# Fitting a minibinder to the MGS-like domain of carbamoyl phosphate synthase

The target is the MGS-like domain of the carbamoyl phosphate synthase large chain from Listeria monocytogenes serotype 4b. Its binding site consists of an exposed strand edge, the helices on either side and a few nearby loops.

Target sequence: TTMHDYGTVLLTVADRDKEEAVELAKRFNRIGFTIMATKGTASTLEEANIPVSQVKKIGENQETLIDYIRNGQVTLVVNTLTTGKRPERDGFQIRRESVENGIPVCTSLDTAEAILRVLESRSFELESMNASEVKQPKARV

Starting minibinder, 65 residues long: MEKKLFLIRVPGMPMLLIAYVETAEEAKKVAKNDFGIEVEDDDLLEVFEIKGDPEEIFNPEALTQ

In the starting design, binder L16 and I18, on strand 2, form backbone hydrogen bonds with target V105. Binder L5, Y20, P54, I57 and F58 line the target helix running from D110 to R122, while binder D34 and F35 sit against target T107.

All structures here are generated by a model, and the effects on binding are predicted from them, not measured. Each variant is built on and compared with the baseline, meaning the best design so far.

## Strand 2 and its surroundings

The first variant combines L16R, A24P and F48Y, and it ranks higher than the start. On strand 2, R16 does what leucine did, resting against target G102 and P104 and pairing with the V105 backbone. Neither P24 in helix 1 nor Y48 in strand 3 holds a steady contact, though binder I57 now reaches target P104. The contacts do not single out a cause, and all three swaps enter the baseline.

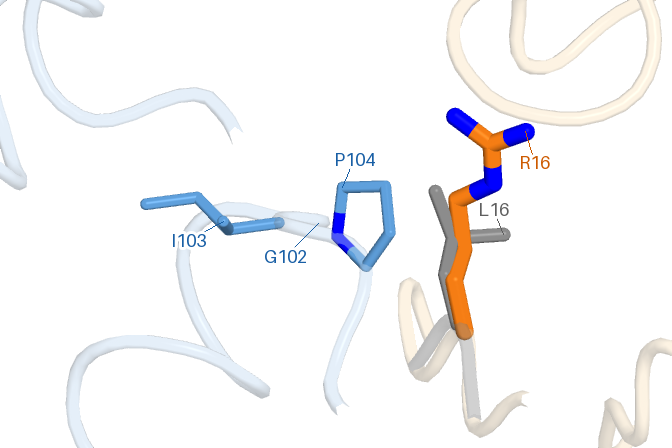
L16R beside target G102, I103 and P104, with the old side chain in gray, the new one in orange and target residues in blue. Throughout, dashed lines are the polar contacts of just the one model drawn; the text counts only contacts that most of the models share.

With R16L, L17K and E56V, the predicted effect is negative. The binder settles in a different pose, where residue 16 gives up its pairing with target V105 and lies against T75, L76 and L119. Binder K17 hydrogen bonds to the target G102 backbone, and V56 in helix 2 grazes target V105 and T111. These contacts apparently fail to replace the original strand pairing.

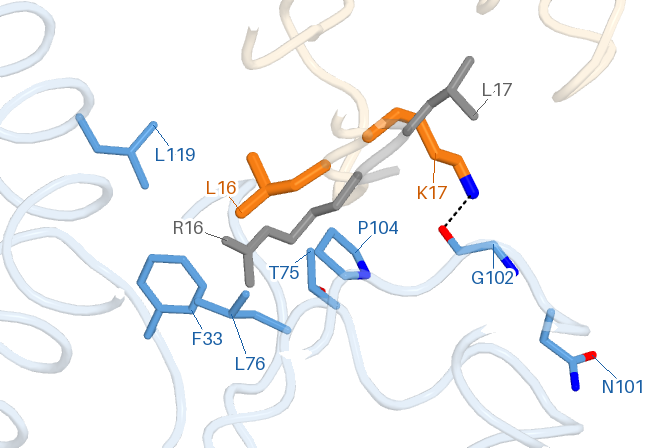
R16L and L17K near target T75, L76, G102 and L119, with the old binder laid onto the new pose.

A variant carrying L17N, A19P and F58L ranks far lower. In helix 2, L58 keeps target Y6 and L119 but loses target F33 and T75. N17 still only brushes the target, while binder Y20 loses its backbone hydrogen bond to target T111. Proline lacks a backbone NH and may distort strand 2, so either the strand or the smaller side chain at 58 could be responsible.

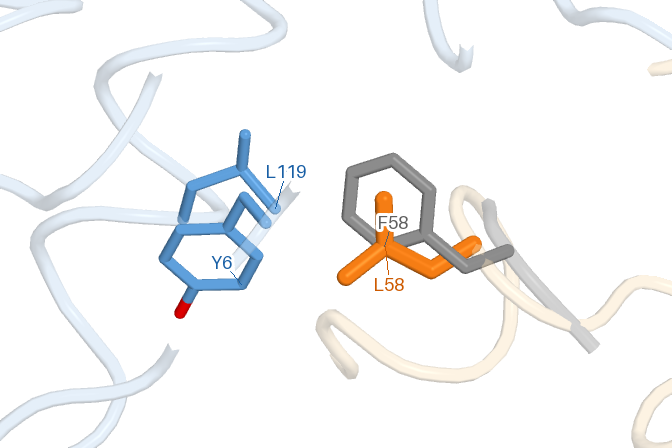
F58L beside target Y6 and L119, with the old binder laid onto the new pose.

Combining L5R, P14N, M15E and A19L gives what is expected to be a much weaker binder, and it cannot be placed reliably on the target. In the baseline, L5 on strand 1 covers target A114 and I115, while loop residues P14 and M15 meet target E100 and V99. Putting charges at the hydrophobic contacts of 5 and 15 is a plausible cause.

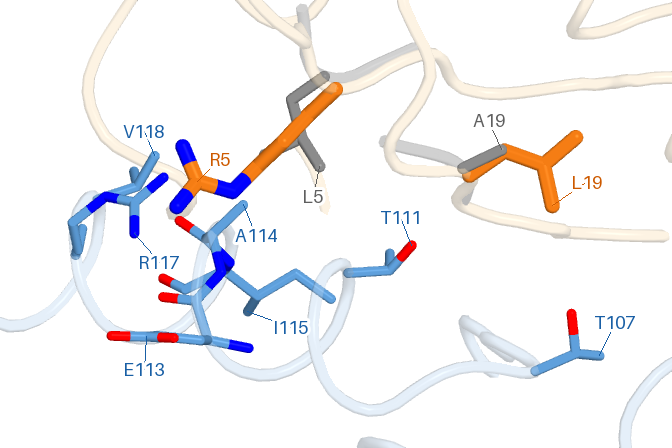
L5R and A19L laid onto the earlier pose, near target T111, A114 and I115.

## The binder's helices and the strands beside them

N33D alone ranks about the same, so the baseline keeps asparagine. Neither side chain at this helix 1 position makes lasting contact with the target, which may be why the added charge matters little.

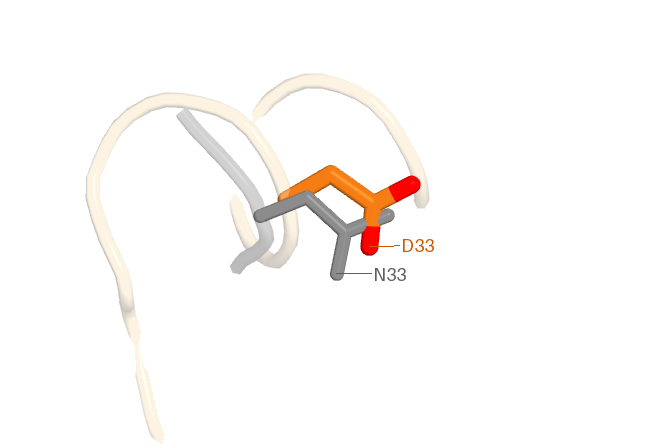
N33D, with no target residue close enough to be drawn.

For L5E, L17S, D53H and E55D together, the predicted effect is strongly negative, and no dependable pose emerges. Baseline residues 17, 53 and 55 touch the target lightly or not at all. Suspicion therefore falls on L5E, which again puts a charge where leucine covers target A114 and I115.

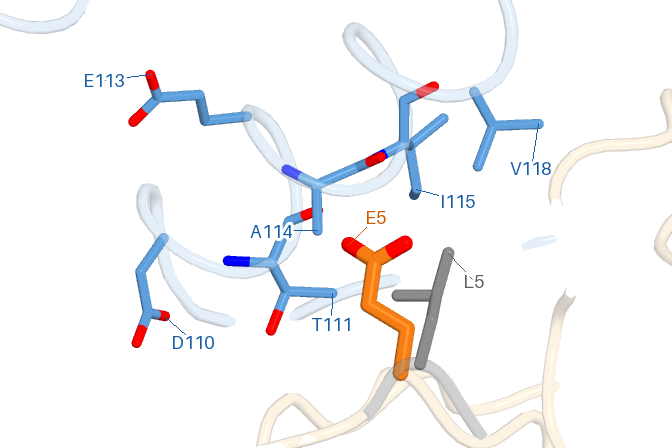
L5E laid onto the earlier pose, near target D110, A114 and I115.

The variant with R16L, Y48F and T64E ranks lower. L16 keeps the backbone pairing and adds target I103, while residues 48 and 64 have no steady contact before or after. Elsewhere, binder D34 gains target L81, binder I57 trades target P104 for L119, and binder F58 loses target F33. These mixed changes offer no clear explanation.

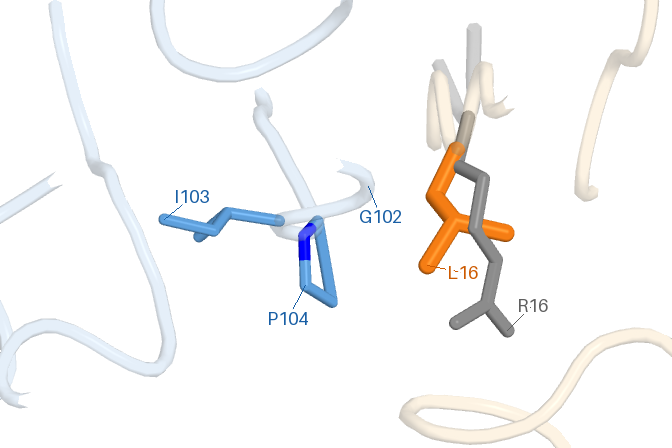
R16L beside target G102, I103 and P104.

E55F, a single swap in helix 2, is expected to make a weaker binder. Neither residue engages the target steadily, although binder I57 loses target P104 and binder R16 gains a hydrogen bond to the target G102 backbone. One possibility is that this position is exposed and suits glutamate better than an aromatic ring.

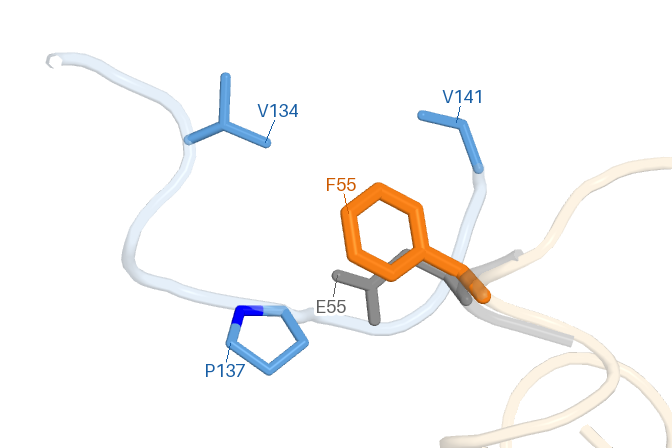
E55F with target V134, P137 and V141.

Swapping in Y20N, F35M and I57V sends the design far lower in the ranking. In the baseline, Y20 lies across target D110, T111 and A114 and hydrogen bonds to T111 and R117, while F35 nestles against target R95, V105 and T107. The variant adopts another pose, where N20 and M35 make no steady contact and V57 makes only glancing ones. The loss of both aromatic rings probably contributes.

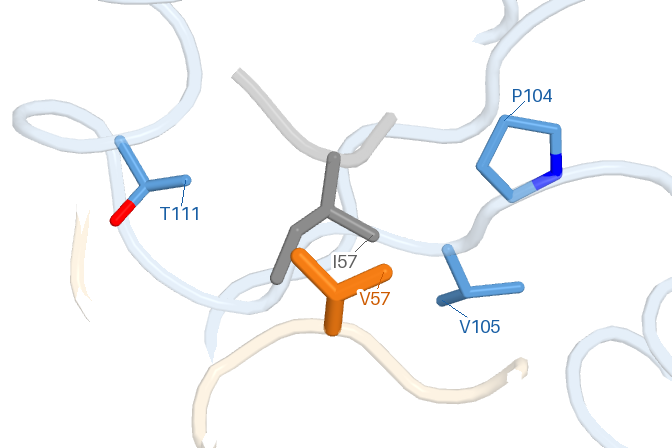
I57V near target P104, V105 and T111, with the old binder laid onto the new pose.

The predicted effect of L5I, P14K and E55K is negative. Binder I5 keeps target A114 but loses I115, K14 adds target N101 to E100, and K55 stays out of contact. Binder R16 also loses target G102, and I57 loses target V118. Isoleucine branches closer to the backbone than leucine, so shape may matter at 5 as well as hydrophobicity.

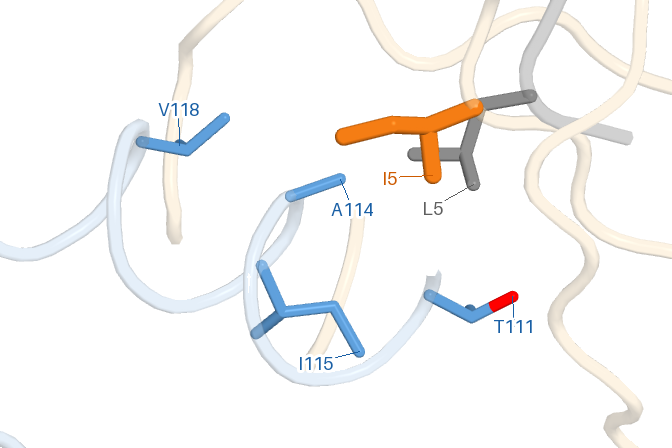
L5I beside target T111, A114, I115 and V118.

## Between the target's strand and helix

With R16L, L17Y, I18A and A31V, the design is expected to be a much weaker binder. Residues 16 and 18 still pair with the target V105 backbone, but 16 loses target G102 and P104, and 18 loses target T111 and I115. Y17 leans on target V105, while V31 has no steady partner. The pose shifts, parting binder P14 from target E100 and breaking the bond from binder Y20 to target R117. Backbone pairing seems insufficient without side chains packed around it.

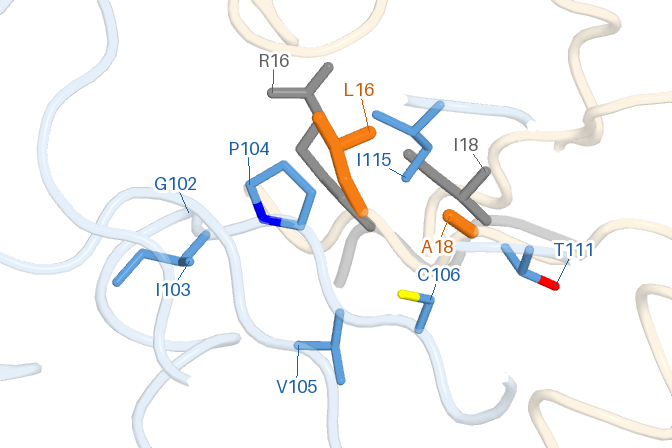
I18A and R16L near target P104, V105, T111 and I115.

I18F on its own ranks higher and joins the baseline. Phenylalanine preserves the pairing with target V105 and lies against P104 and I115, where isoleucine met T111 and I115. Binder F35 gains target C106, while R16 loses target G102 and I57 loses target P104. The larger ring probably fills the hydrophobic space between the target's strand and helix more fully.

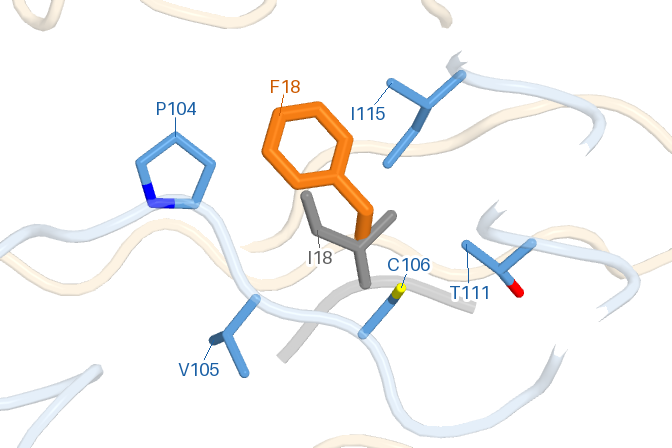
I18F among target P104, V105, C106, T111 and I115.

## The rim and the target's tail

Next come F6Y, M13E, L17M and K51Q, whose predicted effect is positive, and all four are carried forward. Binder Y6 on strand 1 now meets V141 at the target's C terminus, and M17 turns a light touch on target V99 into packing. In the loops, Q51 skims target K135 and Q136, while E13 has no steady contact. Binder F35 adds a backbone hydrogen bond to target R96. The wider footprint may explain the gain, though no swap is isolated.

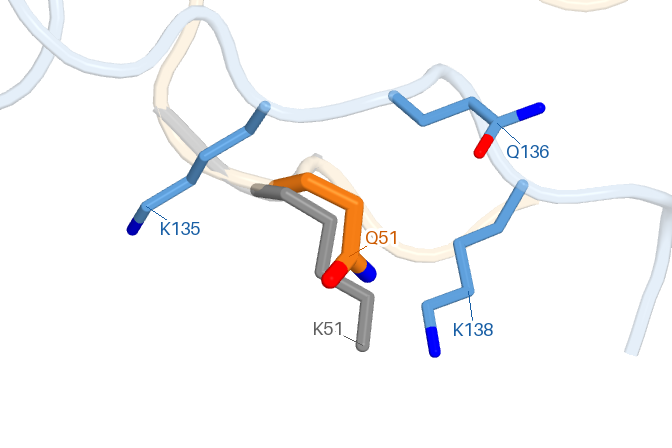
K51Q near target K135, Q136 and K138.

## The central strand and helix 2

A variant with F18A, Y48F, Q51K and T64E ranks far lower. A18 retains the backbone pairing but loses target P104 and I115. F48 lacks the contact that Y48 now makes with target R140, K51 leaves the tail, and E64 stays out of contact. Binder R16 gains a hydrogen bond to the target G102 backbone and I57 regains target P104, but this seems too little to offset the lost packing.

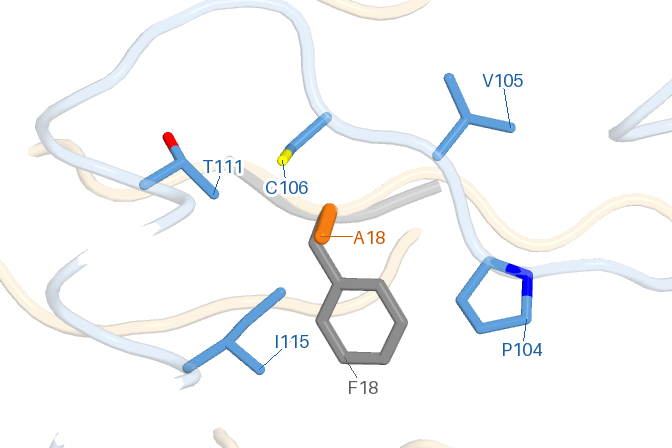
F18A among target P104, V105, C106, T111 and I115.

F18L, A19N, D53T and F58R together have a strongly negative predicted effect. L18 still meets target P104 and I115 and adds C106, N19 stays marginal, and T53 rests on target R122. R58 touches target Y6 and hydrogen bonds to the backbone of target D5 and Y6, but abandons target F33 and L119. Binder L5 also loses target A114, and M17 loses target V99. A charge in the hydrophobic patch around 58 is one likely contributor.

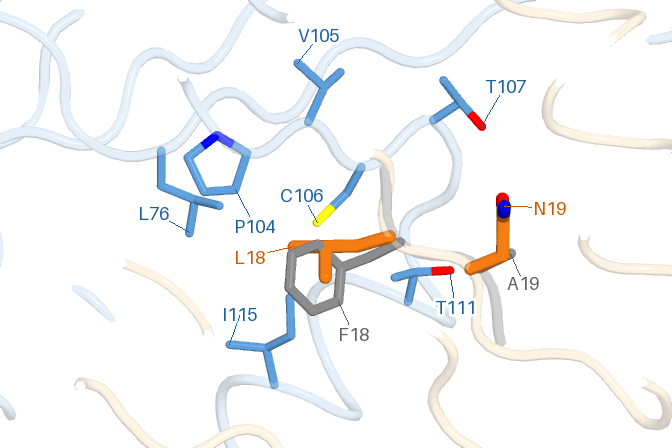
F18L and A19N near target P104, C106, T107, T111 and I115.

The combination of V30L, E55R, E56D and F58Y is expected to be a far weaker binder. Residue 58 leaves target Y6, F33 and L119 for R95, V99 and V105, pairing with the V105 backbone. Binder D56 hydrogen bonds to target T107, S108 and T111, and R55 grazes T107 while residue 30 leaves it. Binder P14 and D34 lose target E100 and L81, respectively. This looks like a rearranged interface, so it says little about tyrosine's extra hydroxyl alone.

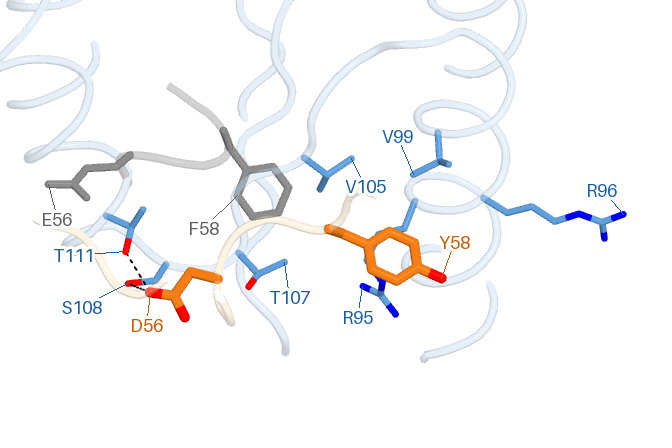
F58Y and E56D near target R95, V99, V105 and T107, with the old binder laid onto the new pose.

## The whole interface

The best design carries F6Y, M13E, L16R, L17M, I18F, A24P, F48Y and K51Q. It ranks far higher than the start, and its interface is predicted with confidence.

Final sequence: MEKKLYLIRVPGEPMRMFAYVETPEEAKKVAKNDFGIEVEDDDLLEVYEIQGDPEEIFNPEALTQ

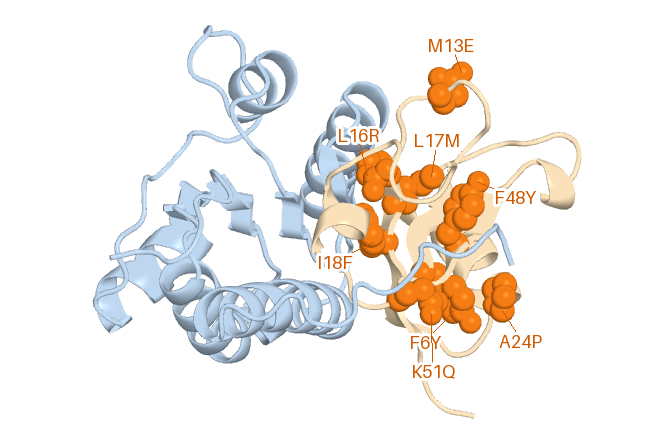
The final complex, with the target in pale blue, the binder in pale orange and side chains that differ from the start as orange spheres.

The predictions favor a binder strand that pairs with target V105 through positions 16 and 18, surrounded by hydrophobic packing. The clearest preference is phenylalanine at 18, spanning target P104 and I115. Evidence from combined swaps also supports leucine at 5 against target A114 and I115, tyrosine at 20 by target T111 and R117, phenylalanine at 35 by target R95 and V105, and phenylalanine at 58 against target Y6, F33 and L119.

At the rim, the favored design keeps arginine at 16, a salt bridge from binder K3 to target D110, and methionines at 15 and 17 on target V99. It also holds R140 and V141 of the target's tail, using binder Y6, P24, E46, V47 and Y48.

The predictions argue against charges at 5 or 58, alanine at 18, proline within strand 2 and loss of the rings at 20 and 35, though each appears only alongside other swaps. Phenylalanine at 55 is disfavored on its own, which suggests saving bulky hydrophobic side chains for positions where the target offers a surface to pack against.